Client: A tryptophan stands out at the very end of my target, a pyrin domain-containing protein from Boreoeutheria. How does the nanobody meet it?

The target sequence is: MGTTLKACLLSILEDLIEEELVKFKFQLTNIDLAEGYNHVPRGTLQQANAVKLADLLIQYYGEEYSNTVTQQVLKAINQRSLAEKLCHRSLGHLHHISEFQFQSW

The starting nanobody is: QVQLVESGGGVVQPGRSLRLSCAASGSLSSITHIGWYRQAPGKQRELVASIRLSLNDTNYADSVKGRFTISRDNSKNTMYLQMNSLKPEDTAVYYCYAAERREDRSSLDNHEYYWGQGTQVTVSS

Predicted structure:
Amino acid sequence: MGTTLKACLLSILEDLIEEELVKFKFQLTNIDLAEGYNHVPRGTLQQANAVKLADLLIQYYGEEYSNTVTQQVLKAINQRSLAEKLCHRSLGHLHHISEFQFQSW
Amino acid sequence: QVQLVESGGGVVQPGRSLRLSCAASGSLSSITHIGWYRQAPGKQRELVASIRLSLNDTNYADSVKGRFTISRDNSKNTMYLQMNSLKPEDTAVYYCYAAERREDRSSLDNHEYYWGQGTQVTVSS
């Protein structure tokens, strides 16, 4: 029943369409980071699918800070509701919106 | 599996309005995003407006904010693009799209796209 932070990040990242993912990767190289952290290299990000991107976020920022970085990037690309969804999931209880909810527009 | 049919394009003078419609049919359960792209001659297509269905979030290109409004009627599986204060720069073929979540996690792209046939919008004096 528990969901790891990596699973939460992946769920959010897999929901990004192409336009949003391109913007996400671009902004990830541009946001201000806390002292002691480095940006993921642009070449590495360009080739990353959602699984690899989740891995890279954890690798570069650790579990706790990767959540903050991801929220910061999502807000920078005007995905504030998606950023809030990630924050909610990080508080230990996840609400998965069933794809079944979207059988009609 | 998803079919999309646009209507409502035409020729209008600058400052006027048009309303585009996009009716969807087929297997819609895996659709996560719907919206509109446009492509002017000799240019790459650009995203105009989208809805993230799970959160009912809308997003607009900066060039159309305040002038265009995307909406939908879930009972008819139809979405609309209301285009006000049209400018010559809005001249393009407009395509509705629907994005379906891929089951395969190895892809660089998380979604497969379905496209309508396109409807021409021409804004000229």

Consultant: Every structure and outcome here is computed, with nothing measured at the bench. Numbering runs sequentially along each chain, without an antibody scheme. That tryptophan, target W105, rests against binder L4, A24, L28, I34, N74 and M79. Elsewhere, the binder's CDR loops meet an acidic stretch of the target containing E14, D15, E18 and E20.

Client: What does S29H do in the binder's CDR1?

Consultant: It is predicted to be neutral, so the starting design remains the current lead. Serine only grazes target Q103, and the larger histidine does the same.

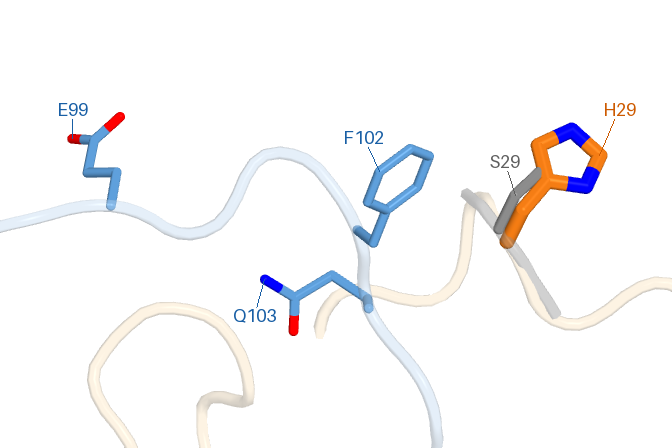
S29H near target E99, F102 and Q103, with the old side chain gray, the new one orange and target residues blue. These views use one predicted model apiece and draw its polar contacts as dashes; the text counts only contacts that most of the models share.

Client: And an acid there, S29D?

Consultant: It ranks about the same and is not kept. Even the faint contact with target Q103 goes, suggesting that this position contributes little.

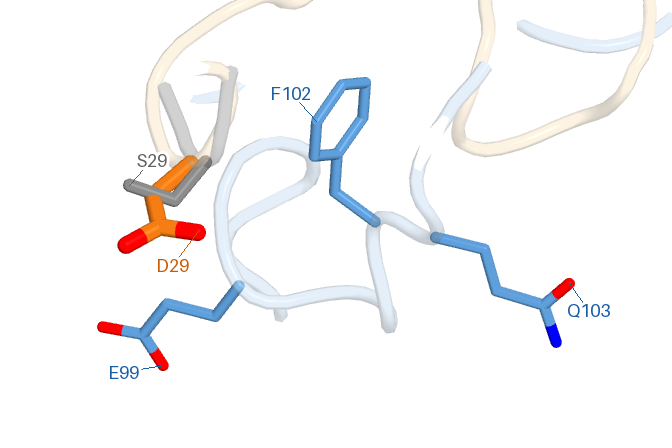
S29D beside target E99, F102 and Q103.

Client: How about L108F/N110D in CDR3?

Consultant: That variant ranks worse. Binder L108 lies against target Q47, A48 and N49, whereas phenylalanine just brushes N49. Binder N110 hydrogen-bonds to the backbone of target L13 and L16; aspartate, lacking the amide donor, loses both bonds. Binder R105 and S106 also lose their backbone bonds to N49. Either mutation could be responsible.

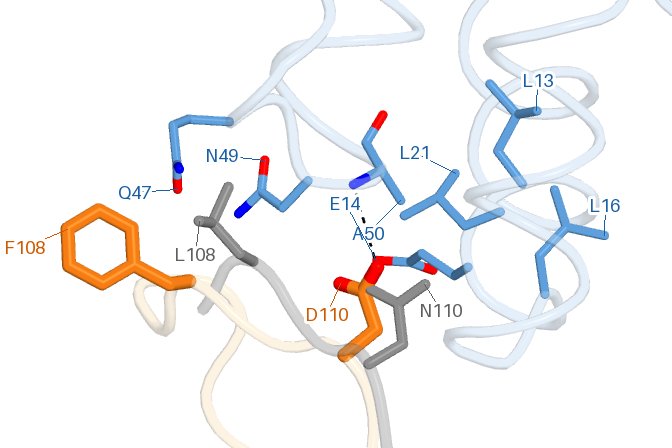
L108F/N110D with target L13, E14, L16, Q47 and N49.

Client: What happens with I34T/R52A, in CDR1 and CDR2?

Consultant: It is far less likely to bind, by the model. Binder I34 touches target W105, while R52 forms salt bridges with target D15 and E20 and hydrogen-bonds to Q79 and the D15 backbone. The variant cannot be placed reliably, so its contacts are unknown. Removing a positive charge among acids is a plausible cost, but this pair does not isolate it.

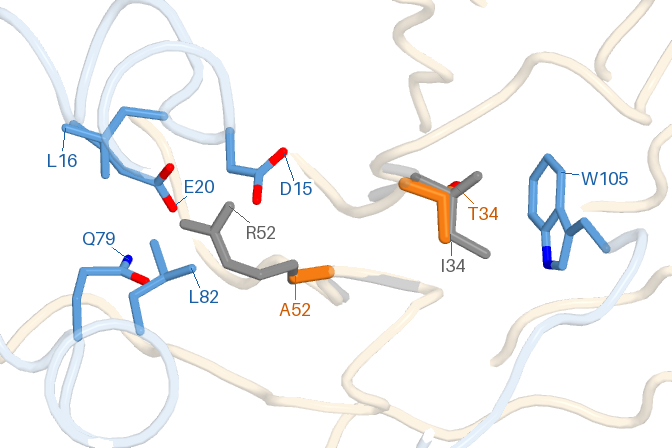
I34T/R52A with target D15, E20, Q79 and W105.

Client: And A99M, in CDR3?

Consultant: It is predicted to be strongly deleterious. Alanine hardly reaches target I17; methionine packs against it, and contacts appear with target D15 and F102. However, binder L47 leaves target E19, and binder Y113 loses its bond to the E18 backbone. The extra bulk may shift how the binder sits.

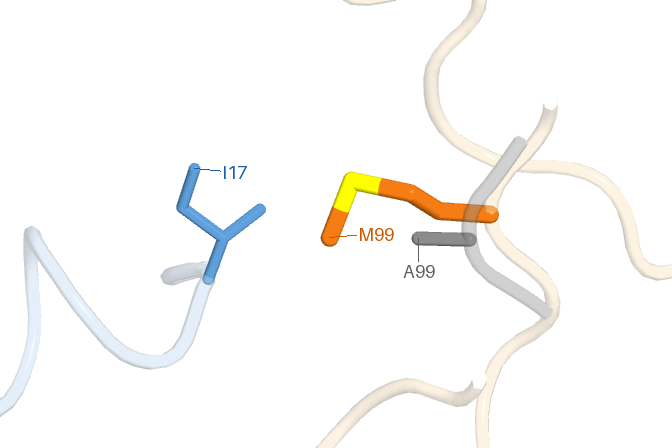
A99M next to target I17.

Client: What about L28R in CDR1?

Consultant: The ranking is essentially unchanged, and the current lead stays. Arginine rests on target W105 as leucine does, perhaps using the nonpolar stem of its side chain.

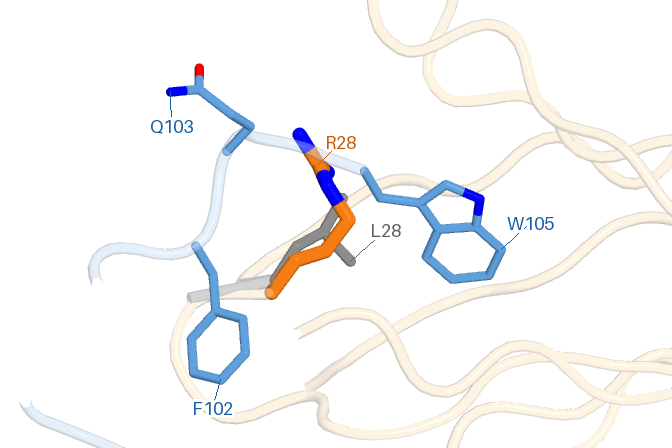
L28R near target F102, Q103 and W105.

Client: How does D109S fare in CDR3?

Consultant: It is neutral by the score and is not carried forward. Binder D109 sits close to target E18, a like charge. Serine removes that pairing but makes no lasting contact, so relieving the repulsion seems insufficient by itself.

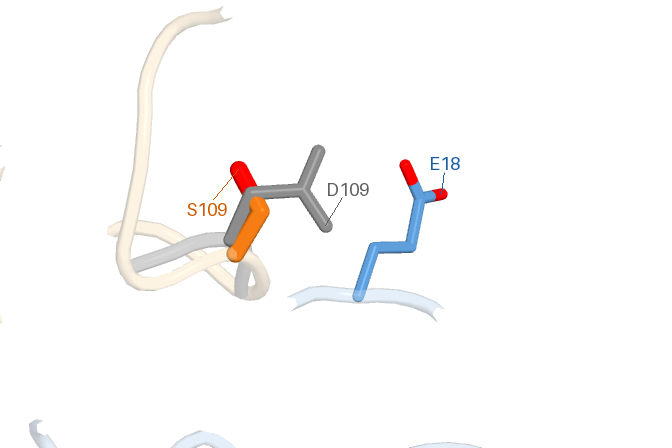
D109S beside target E18.

Client: What of L28I/R105Y, in CDR1 and CDR3?

Consultant: This variant ranks better and becomes the current lead. Binder R105 forms a salt bridge with target E14 and lies against E14 and V51. Tyrosine hydrogen-bonds to E14 instead, keeps the backbone bond to N49, and packs against L10, A50 and V51. Its ring may suit that nonpolar patch.

There are losses too: isoleucine gives up leucine's contact with target W105, and binder S106 and N110 lose hydrogen bonds. Tyrosine looks the likelier contributor, but neither mutation appears alone.

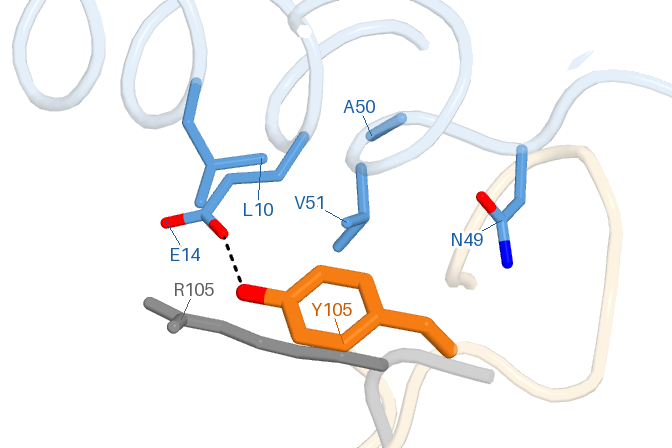
R105Y among target L10, E14, N49, A50 and V51.

Client: What does L55Q/D57T do in CDR2?

Consultant: It is far inferior to the current lead by the score. Binder L55 covers target S81 and L82, while glutamine keeps only S81. Threonine loses the hydrogen bond from binder D57 to S81. Binder D109 gains contact with target I17, but the lost nonpolar packing, the lost bond or both may outweigh that.

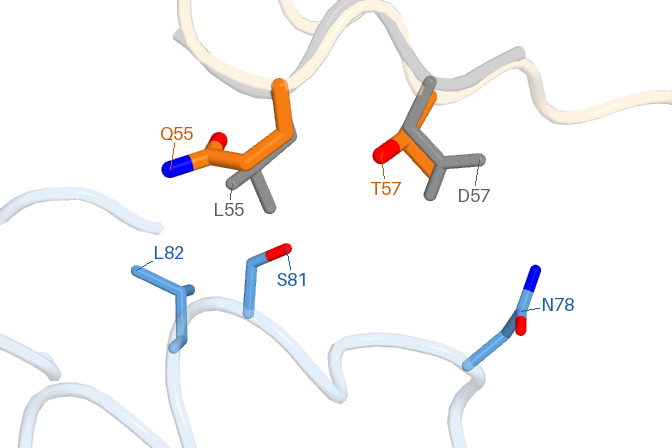
L55Q/D57T near target N78, S81 and L82, with the old binder laid onto the new pose.

Client: And A99S/N110D in CDR3?

Consultant: The pair ranks far worse. Serine, like alanine, only skims target I17. Binder N110 makes just glancing contact with target E14 and A50 in this lead, while aspartate packs against A50 and bonds to its backbone. Among other shifts, binder H33 trades its bond to target E20 for one to the D15 backbone. Another acid near E14 may be unfavorable, but the contacts do not clearly explain so large a drop.

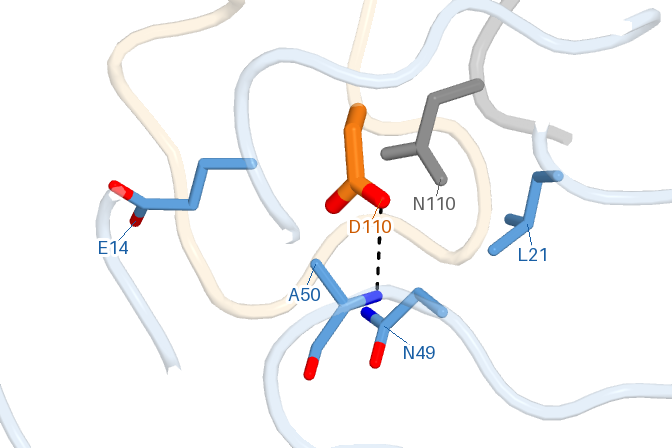
N110D with target E14, L21, N49 and A50.

Client: How does L108V compare?

Consultant: By the model it is about as likely to bind, so leucine stays. Valine keeps target Q47 and A48 and loses N49, which suggests that a smaller aliphatic side chain is enough here.

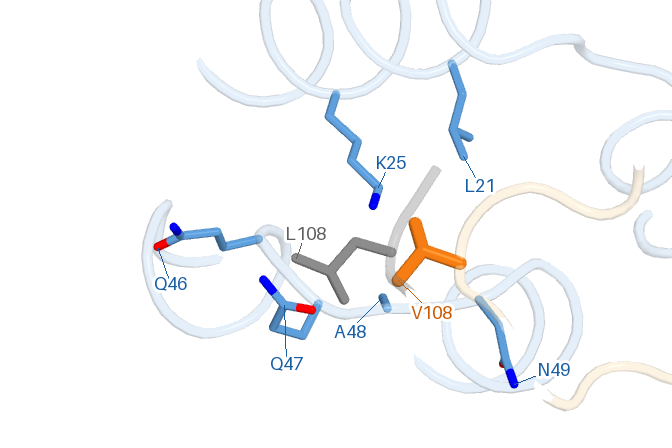
L108V near target Q47, A48 and N49.

Client: What about H111K, also in CDR3?

Consultant: The prediction is strongly deleterious. Histidine lies against target D15 and I17 and hydrogen-bonds to the L16 backbone. Lysine replaces all that with a bond to the E14 backbone, and binder R101 loses its hold on E14, though other contacts form. The ring's fit may matter more than added positive charge, even on an acidic surface.

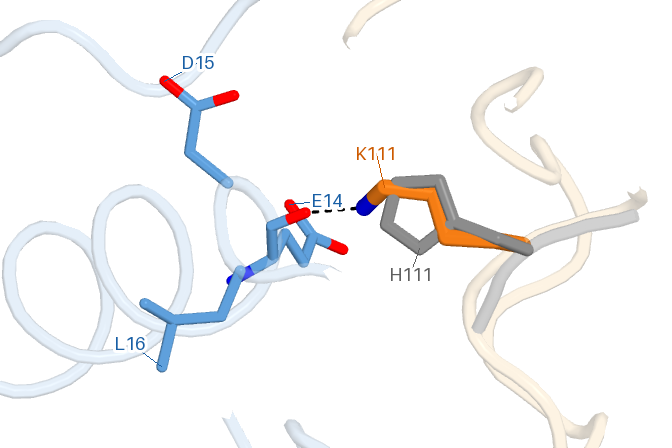
H111K with target E14, D15 and L16, the old binder superimposed on the new pose.

Client: And R52M on its own?

Consultant: It ranks far worse. In the current lead, arginine engages target D15, E20, Q79 and L82; with methionine, no dependable arrangement of the complex emerges. Methionine is long but uncharged and cannot donate those hydrogen bonds. This points to arginine's charged tip as an anchor, consistent with I34T/R52A.

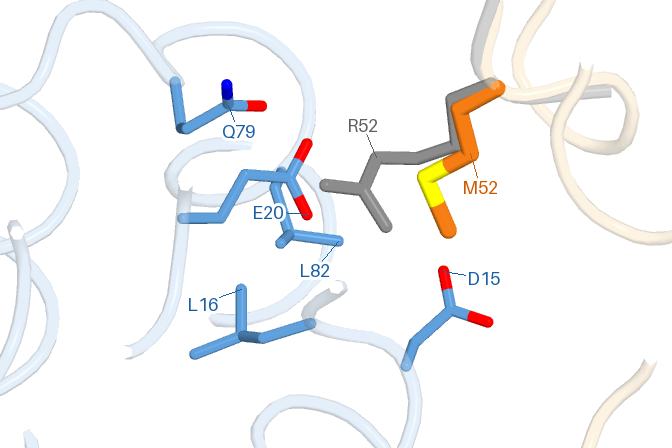
R52M near target D15, E20, Q79 and L82, with the variant laid onto the earlier design's pose.

Client: What does Y113F do in CDR3?

Consultant: The model makes it less likely to bind. Tyrosine hydrogen-bonds to the backbone of target E18, whereas phenylalanine has no hydroxyl and settles against I17. Binder N110 regains its bonds to the target backbone, but binder R101 loses a bond to E14 and a salt bridge with D15. The hydroxyl probably helps position the loop.

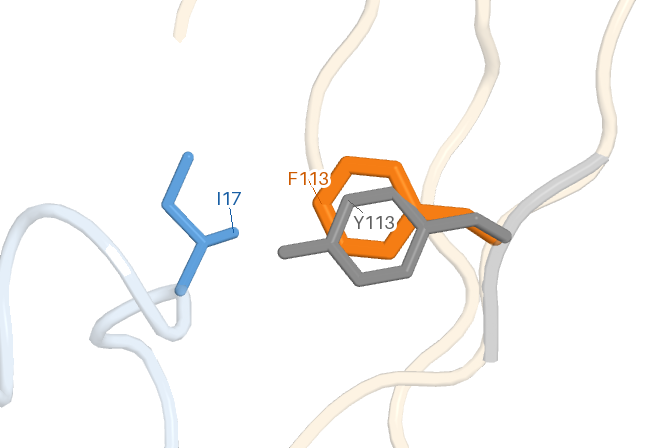
Y113F beside target I17, with the old binder overlaid on the new pose.

Client: How about E103P/L108Y in the same loop?

Consultant: It is inferior by the score. Neither glutamate nor proline at binder position 103 keeps a contact with the target. Tyrosine at 108 retains target Q47 but loses A48 and N49, and binder D109 comes away from E18. An aromatic ring may fit poorly, as L108F also hints, although proline could instead be constraining the loop.

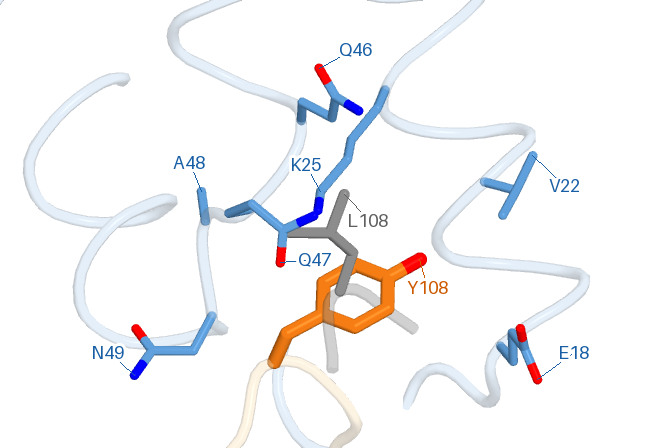
L108Y with target E18, Q47, A48 and N49.

Client: And D109W?

Consultant: It is predicted to be beneficial, and this variant becomes the current lead. Aspartate touches target E18 and bonds to its backbone, despite their like charges. Tryptophan spreads across E18, L21 and V22. Binder N110 recovers its bonds to the target L13 and L16 backbone, and binder Y113 gains packing on E18, while binder H111 loses its L16 bond. Since D109S is neutral in the starting design, the new nonpolar packing is a likelier explanation than charge removal alone.

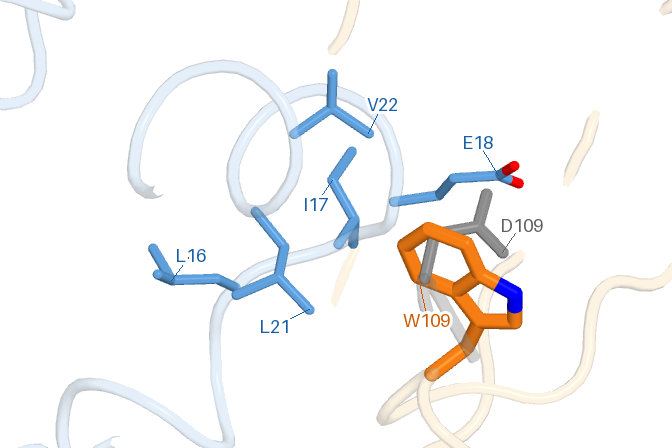
D109W among target L16, I17, E18, L21 and V22.

Client: Which design is best overall?

Consultant: The one carrying L28I/R105Y/D109W. It ranks far better than the start, and its interface is predicted with confidence.

Its sequence is: QVQLVESGGGVVQPGRSLRLSCAASGSISSITHIGWYRQAPGKQRELVASIRLSLNDTNYADSVKGRFTISRDNSKNTMYLQMNSLKPEDTAVYYCYAAERREDYSSLWNHEYYWGQGTQVTVSS

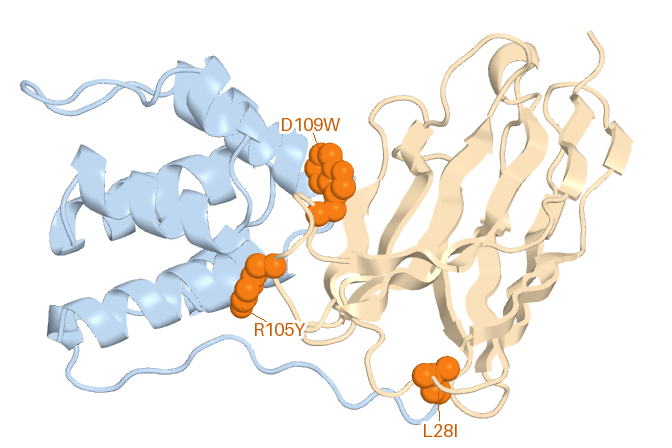
The whole final complex, with the target pale blue, the binder pale orange and the side chains of L28I/R105Y/D109W as orange spheres.

Client: So what does this target want from a binder?

Consultant: The predictions favor specific polar contacts along the acidic stretch, with aromatic packing beside it. On the binder, that means arginine at 52 for target D15 and E20, histidine at 111 against D15 and I17, and tyrosine at 113 for the E18 backbone. They favor tryptophan at 109 over target L21 and V22, and probably tyrosine at 105 over L10 and V51.

Binder position 99 does best as a small alanine, and 108 accepts leucine or valine, while 28 and 29 seem tolerant. Target W105 stays cradled by binder residues including L4, A24, I34 and M79, though no variant isolates their contribution.

The predictions argue against replacing binder R52, adding bulk at 99, putting lysine at 111 or removing the hydroxyl at 113. With less certainty, because those mutations come in pairs, they also disfavor an acid at 110, an aromatic ring at 108, and giving up L55 and D57.